Mutations in a nanobody against ribonuclease H

The target is ribonuclease H: MYQKIKIFTDGSCLGNPGPGGYGVILYYKKYIKEFSAGYKLTTNNRMELMAAIVALEAIKKPCKIIINTDSLYVIQGLTQWIHNWKQNDWKSIKNKSIKNIDLWQRLDIAITPHILRYKWLKGHSGHPENDRCNKLAQIAANNPKYDDILCIKNHII

The starting nanobody, numbered sequentially rather than by an antibody scheme, is: QVQLVESGGGLVQAGGSLRLSCAASGRTSNTYSMGWFRQAPGKERDIVAAINTSSGGAYYADSVKGRFTISRDNAKNTVYLQMNSLKPEDTAVYYCNAKSWSSDGLGTEQSWGQGTQVTVSS

The two are predicted to dock like this:
């Protein structure tokens, strides 16, 4: 049936906007895989979204996925906001653009084959997986190698 | 709740084609994925294909890539599975599936059809 995967995600940004990064830890049975990447000009919310996107895209077969995060932004978007955006063809009620629509659409596609469960990491300072994700994100943010093209376009001129 | 009704199953010779349909009704607004699973006798129910209800992006199991195509008619809330180059190994009960956000907002709920038999003879 479905294999179970547990993921931990975190985003970090050294300014908002500014250099940022994401960290991901993926657990499958006894295997552990880590991802990180840094972006020269981005936002904290974009890095939180990218963490979830990269984690899900790395899972090539349909799985039951438990997503652990301390970010309510990703949880609220997927479970509350995206529903209304999809009903309105990704348009806001007053014809305003949806912030981070590029990443929300990519995330929506990435969830398609999977069964999801979110766990909110409430105020856990001693959670080693979350601490590791945070460290990965911070290291990547301090040594950014990539461009967040849509974020860059919004801040040029 | 989402109700799903399949049609289009039947008997076909190897190499032939079938098109399955699945009509969705009820509260479909929270549904982010629709798709098809199949279950052969004595085996577990396995995913065949899934389609995103907004973008139309699709997932296919390796065993059906290049032979099966999933599509969706948003206006009719209907999902189709075009099955070409059928093999005896494709013989199974095919179930329509919908994945929707749960009422607590933190996970997935699944809805299932009653199933339609596909039999591929050699």
């Amino acid at each position: 049936m479905y294999q179970k995967i547990k993921i931990f995600t975190d985003g970090s940004c050294l300014g908002n906007p500014g250099p940022g990064g994401y960290g991901v830890i993926l657990y499958y049975k006894k295997y552990i895989k880590e991802f990180s990447a840094g972006y020269k000009l981005t936002t904290n919310n974009r890095m939180e979204l990218m963490a979830a996107i990269v984690a899900l895209e790395a899972i090539k077969k349909p799985c039951k996925i438990i997503i652990n995060t301390d970010s309510l932004y990703v949880i609220q978007g997927l479970t509350q906001w995206i529903h209304n955006w999809k009903q309105n063809d990704w348009k806001s009620i007053k014809n305003k653009s949806i912030k981070n629509i590029d990443l929300w659409q990519r995330l929506d596609i990435a969830i398609t084959p999977h069964i999801l469960r979110y766990k909110w990491l409430k105020g856990h300072s001693g959670h080693p997986e979350n601490d590791r994700c945070n460290k990965l994100a911070q290291i990547a943010a301090n040594n950014p190698k990539y461009d967040d093209i849509l974020c860059i376009k919004n801040h040029i001129i | 709740q989402v109700q799903l009704v399949e049609s289009g199953g039947g008997l076909v010779q190897a190499g032939g084609s079938l098109r399955l349909s699945c009509a969705a009704s009820g509260r479909t607004s929270n549904t982010y994925s629709m798709g098809w699973f199949r279950q052969a006798p004595g085996k577990e129910r396995d995913i065949v294909a899934a389609i995103n209800t907004s973008s139309g992006g699709a997932y296919y199991a390796d065993s059906v890539k290049g032979r099966f195509t999933i599509s969706r008619d948003n206006a009719k809330n209907t999902v189709y599975l075009q099955m070409n180059s059928l093999k005896p190994e494709d013989t199974a009960v095919y179930y329509c599936n919908a994945k929707s956000w749960s009422s607590d907002g933190l996970g997935t709920e699944q809805s299932w059809g009653q199933g339609t038999q596909v039999t591929v003879s050699s």

All structures and changes in binding here are computed predictions, with no measurement to confirm them.

Ile51, in the binder's CDR2, only grazes target Thr112. Is the Ile51→Phe variant predicted to bind worse than the starting design, our first incumbent? Yes, far worse. The model finds no reliable way to dock it. An aromatic ring may be too bulky here and disturb the loop.

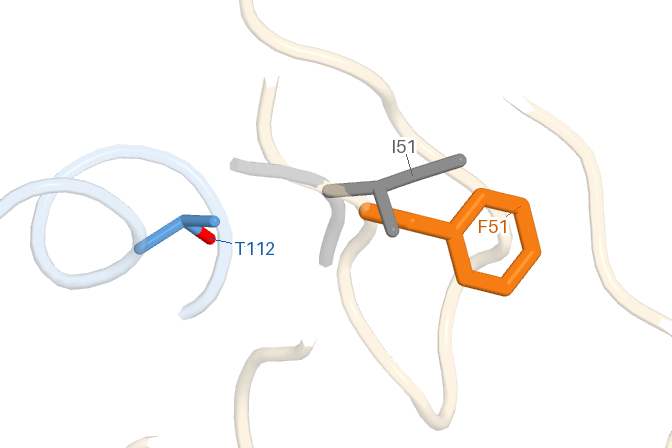
Ile51→Phe beside target Thr112, with the old side chain gray, the new one orange and target residues blue. In every panel, a dashed line is a polar contact in that particular model; some don't hold up in repeat predictions, and the text doesn't count them.

Gly57 in CDR2 also just brushes target Thr112. Does Gly57→Trp weaken or strengthen the predicted grip? It strengthens it, and this variant becomes the incumbent. The tryptophan lies against target Ile109 and Thr112, probably covering nonpolar helix surface that glycine, with no side chain, leaves bare.

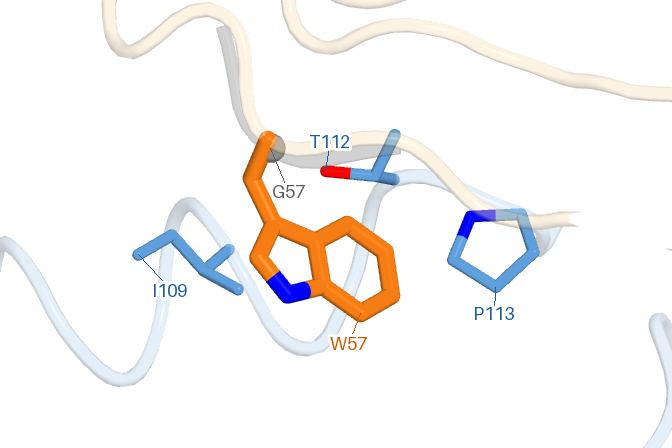
Gly57→Trp with target Ile109, Thr112 and Pro113.

Were the binder to carry Ile51→Leu, at the position that grazes target Thr112, how would it fare? Likely on par with the incumbent, which stays. Leucine makes the same faint contact, and its similar size presumably suits the space.

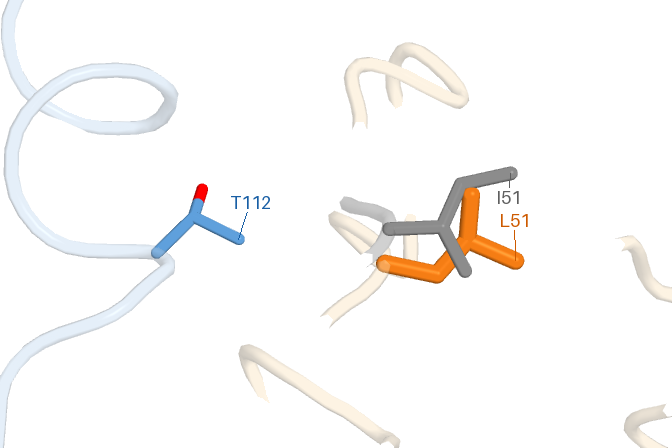
Ile51→Leu with target Thr112.

Leu106 in CDR3 hydrogen-bonds through its backbone to target Arg117 and to the backbone of target Tyr118. Should Leu106→Arg bind better or worse? Neither, it is predicted to be about the same and is not kept. The Arg117 bond goes, but the Tyr118 bond remains, a main-chain pairing that seems to ask little of the side chain.

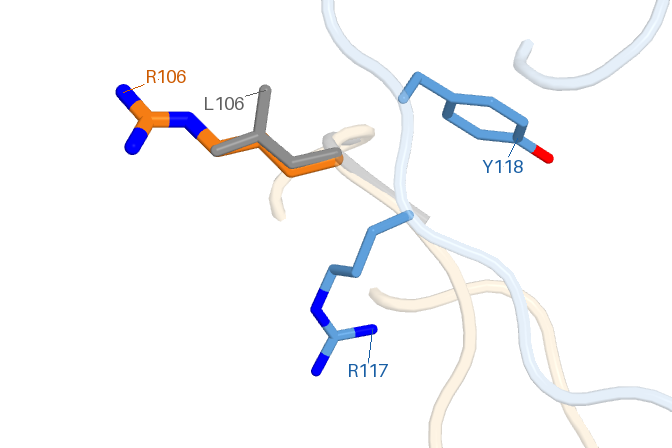
Leu106→Arg with target Arg117 and Tyr118.

Ser33 in CDR1 rests on target Thr112 and hydrogen-bonds to its backbone. Is Ser33→Tyr expected to bind worse than the incumbent? Yes, much worse, and no credible complex emerges. Serine sits close against the target helix, where a tyrosine ring probably has no room.

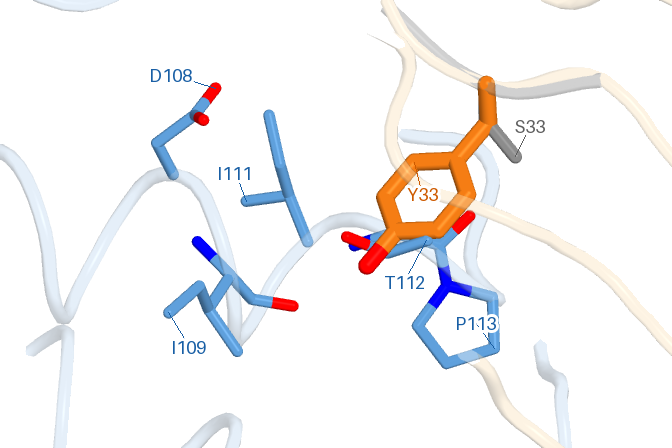
Ser33→Tyr laid onto the earlier design's pose, with target Asp108, Ile109, Ile111, Thr112 and Pro113.

Does Ser33→Ala, which removes the hydroxyl facing target Thr112, loosen or tighten the grip? Neither, the modelled grip is essentially unchanged, and serine stays. Alanine loses the hydrogen bond but still touches Thr112, suggesting that small size matters more here than polarity.

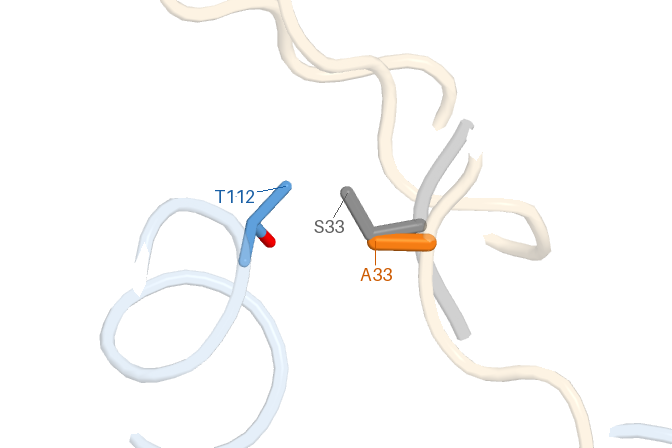
Ser33→Ala with target Thr112.

How would the binder fare with Leu106→Ala, where leucine's backbone bonds to target Arg117 and Tyr118? Likely level with the incumbent, which is retained. Like arginine, alanine keeps only the Tyr118 bond. Such different side chains being tolerated points to the backbone doing the work.

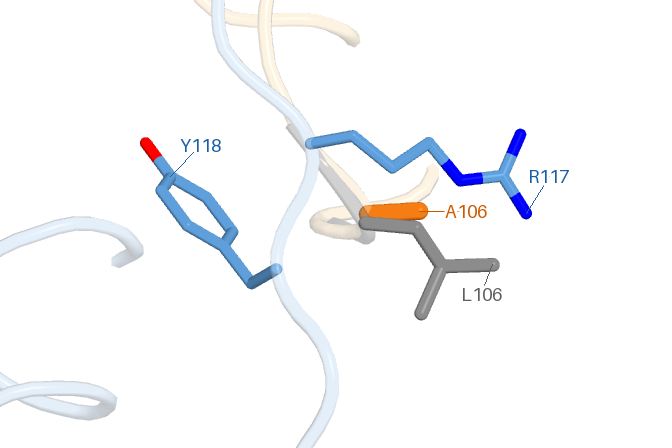
Leu106→Ala with target Arg117 and Tyr118.

Thr108 in CDR3 lies against target Leu116 and hydrogen-bonds to its main chain through both backbone and side chain. Does Thr108→Arg bind better or worse? Worse, with a steep predicted drop and no trustworthy binding arrangement. A long, charged side chain may be unable to replace threonine's compact fit along this target strand.

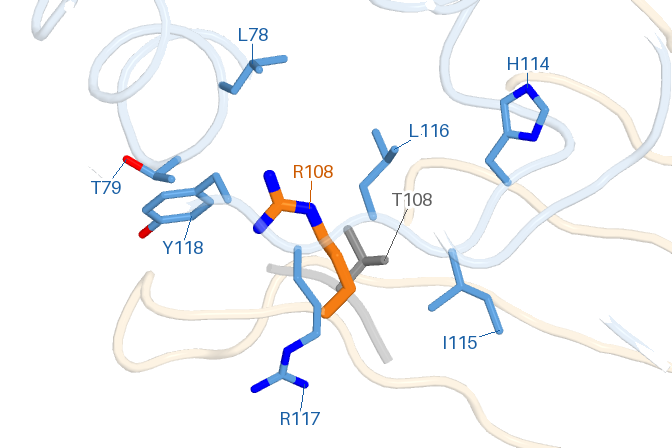
Thr108→Arg with target Leu78, Thr79 and the stretch from His114 to Tyr118.

Gln110 in CDR3 hydrogen-bonds to target Tyr2 and leans on target Ile115. Is Gln110→Glu worse in the model than the incumbent? No, it is better, and it becomes the new incumbent, with Trp57 carried along. Glutamate keeps both contacts and also nestles against Tyr2. A carboxylate may be a stronger partner for the tyrosine hydroxyl than an amide is.

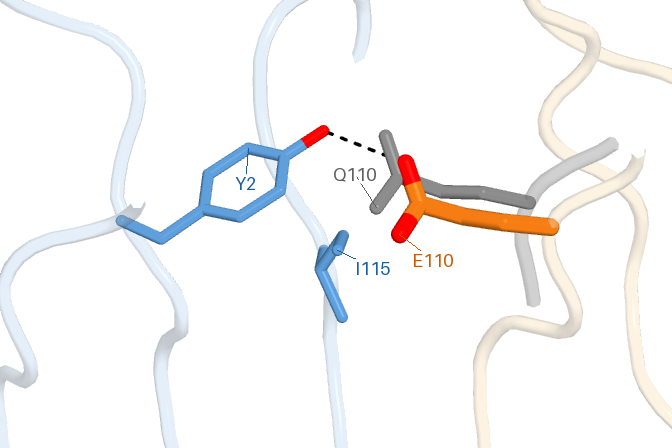
Gln110→Glu with target Tyr2 and Ile115.

Does Ile51→Val, a shortening of the side chain that skims target Thr112, weaken or strengthen the hold? Neither, by prediction, so isoleucine remains. Valine skims Thr112 too. The position appears to accept branched aliphatic residues while adding little to the interface itself.

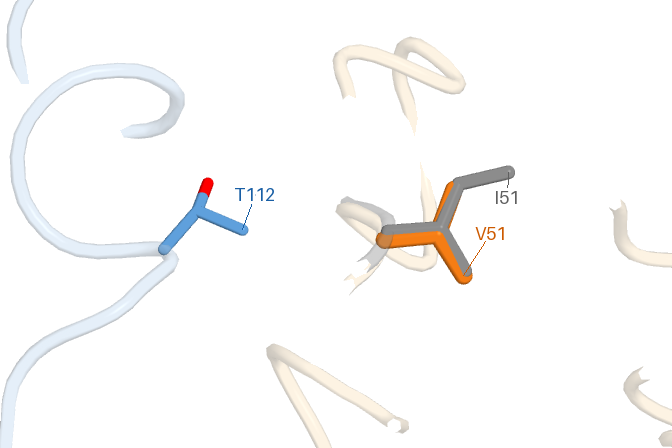
Ile51→Val with target Thr112.

Tyr32 in CDR1 sits against target Ile111 and hydrogen-bonds to the backbone of target His114. Were the binder to carry Tyr32→Leu, how would it fare? Likely worse than the incumbent. Leucine still meets Ile111 but cannot make the hydrogen bond, a plausible cause of the decline. Nearby contacts shift too, with binder Trp101 leaving target Leu78 and Leu116 for Ile82, and binder Ser33 no longer resting on target Thr112.

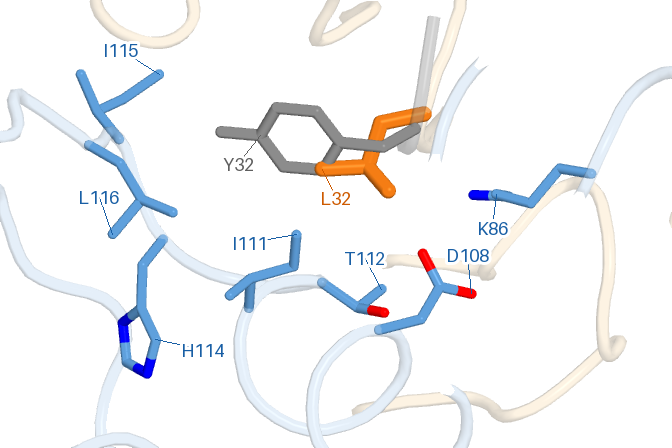
Tyr32→Leu with target residues including Ile111, Thr112 and His114.

Gly105 in CDR3 makes a backbone hydrogen bond to target Thr79. Would Gly105→Pro bind better or worse? Neither, the prediction is about the same, and glycine stays. Proline loses that bond and only brushes target Arg117, while binder Leu106 settles onto target Ile75 and Thr79. The new packing may offset the loss.

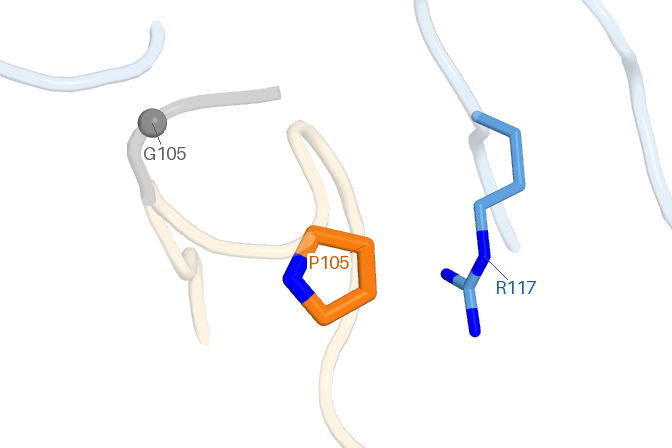
Gly105→Pro with target Arg117, the old binder laid onto the new pose.

Glu110 now hydrogen-bonds to target Tyr2 and touches both it and Ile115. Is Glu110→Asp predicted to bind worse than the incumbent? No, it is equivalent, and glutamate is kept. Aspartate preserves these contacts, with small shifts nearby, so the acidic group seems to count for more than the exact reach.

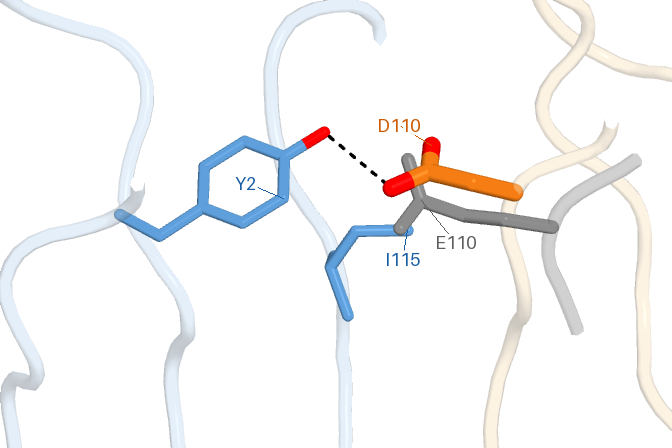
Glu110→Asp with target Tyr2 and Ile115.

Ser54 in CDR2 touches target Lys86 and hydrogen-bonds to target Trp90. Does Ser54→Val weaken or strengthen the computed grip? It weakens it greatly. Valine still touches Lys86, but the Trp90 bond is gone and binder Ser55 comes away from target Ile109. Both the missing hydroxyl and the added bulk could be responsible.

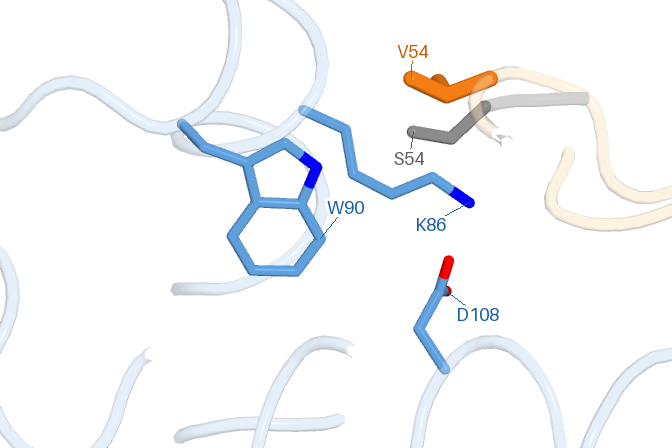
Ser54→Val with target Lys86, Trp90 and Asp108.

How would Tyr32→Val fare, replacing the ring that meets target Ile111 and bonds to the His114 backbone? Likely worse than the incumbent. Valine keeps only the Ile111 contact, and binder Trp101 again slips off target Leu78 and Leu116. As with leucine, nonpolar contact alone appears insufficient.

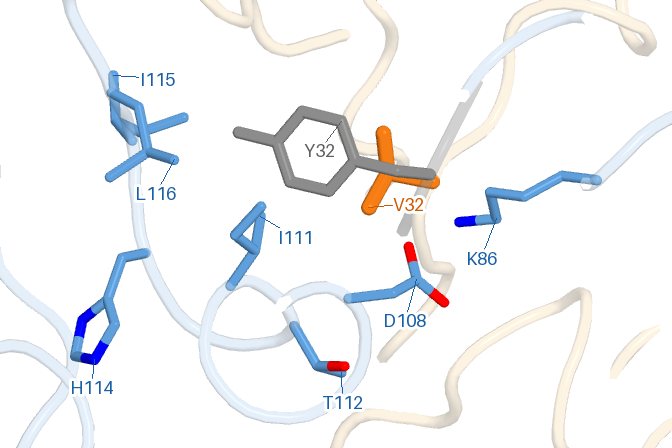
Tyr32→Val with target residues including Ile111, His114 and Leu116.

Trp101 in CDR3 lies among target Leu78, Thr79, Ile111 and Leu116, and hydrogen-bonds to the Leu78 backbone. Does Trp101→Phe bind better or worse? Neither, modelled binding is about the same, and tryptophan stays. Phenylalanine gives up the bond and the Thr79 and Leu116 contacts, but keeps touching Leu78 and Ile111 and reaches Ile82. This largely hydrophobic patch seems to accept either ring.

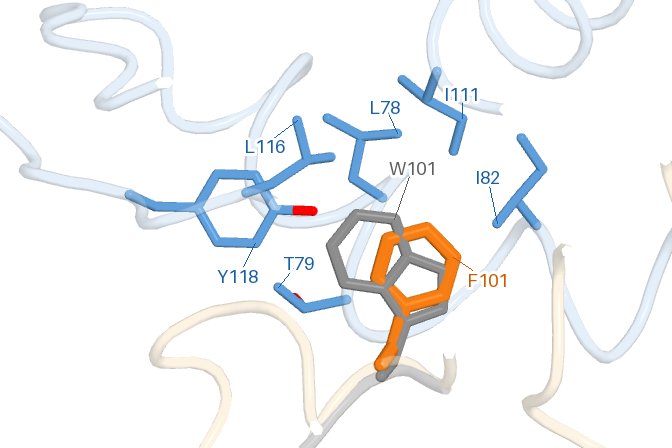
Trp101→Phe with target Leu78, Thr79, Ile82, Ile111, Leu116 and Tyr118.

In the present incumbent, Thr108 rests on target Ile115 and hydrogen-bonds to the Leu116 backbone. Is Thr108→Asn expected to bind worse? Yes, it is worse. Asparagine keeps these interactions and adds packing against Leu116, so the contacts do not explain the drop. Threonine's branched shape may favor an extended backbone more than asparagine or arginine does.

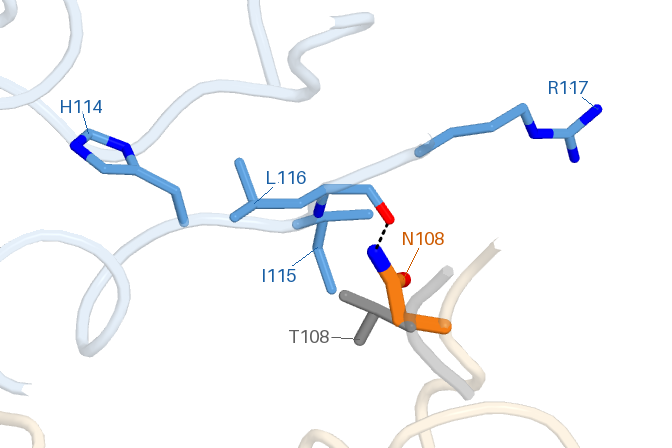
Thr108→Asn with target His114, Ile115, Leu116 and Arg117.

Does Tyr32→Arg, at the position that touches target Ile111 and bonds to the His114 backbone, weaken or strengthen the grip? Neither, the predicted grip is essentially unchanged, and tyrosine stays. Arginine lies against Ile111 and hydrogen-bonds to the backbones of target Ile111, Thr112 and His114. Binder Trp101 loses target Leu78 and Leu116 here too, so that shift alone is unlikely to explain the leucine and valine results. Reaching the target backbone with a hydrogen-bond donor is the likelier distinction.

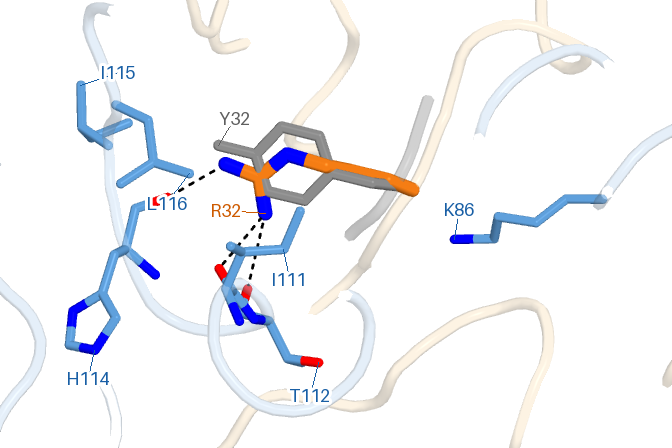
Tyr32→Arg with target residues including Ile111, Thr112 and His114.

The best design overall carries Gly57→Trp/Gln110→Glu and is predicted to bind far better than the start, with a confidently modelled interface. Its sequence is: QVQLVESGGGLVQAGGSLRLSCAASGRTSNTYSMGWFRQAPGKERDIVAAINTSSGWAYYADSVKGRFTISRDNAKNTVYLQMNSLKPEDTAVYYCNAKSWSSDGLGTEESWGQGTQVTVSS

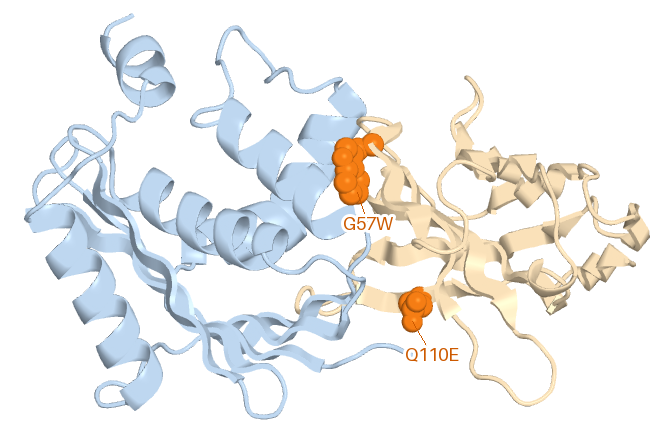
The final complex, with the target pale blue, the binder pale orange and the Trp57 and Glu110 side chains as orange spheres.

What does this target want from a binder? Along the target helix bearing Ile109 and Thr112, the predictions favor tryptophan over glycine at binder position 57 and a small residue, serine or alanine, at 33. Binder Asn52, never varied, also hydrogen-bonds to this helix. They favor a long hydrogen-bond donor at 32, tyrosine or arginine, to reach the target His114 backbone, and serine at 54 for target Trp90.

In CDR3, the predictions favor an aromatic ring at 101 against target Leu78 and Ile111, threonine at 108 along the target's Leu116 strand, and an acidic residue at 110 beside target Tyr2. Binder position 106 tolerates very different side chains, 105 accepts proline, and 51 takes isoleucine, leucine or valine. The changes they disfavor are aromatic bulk at 33 or 51, valine at 54, leucine or valine at 32, and arginine or asparagine at 108.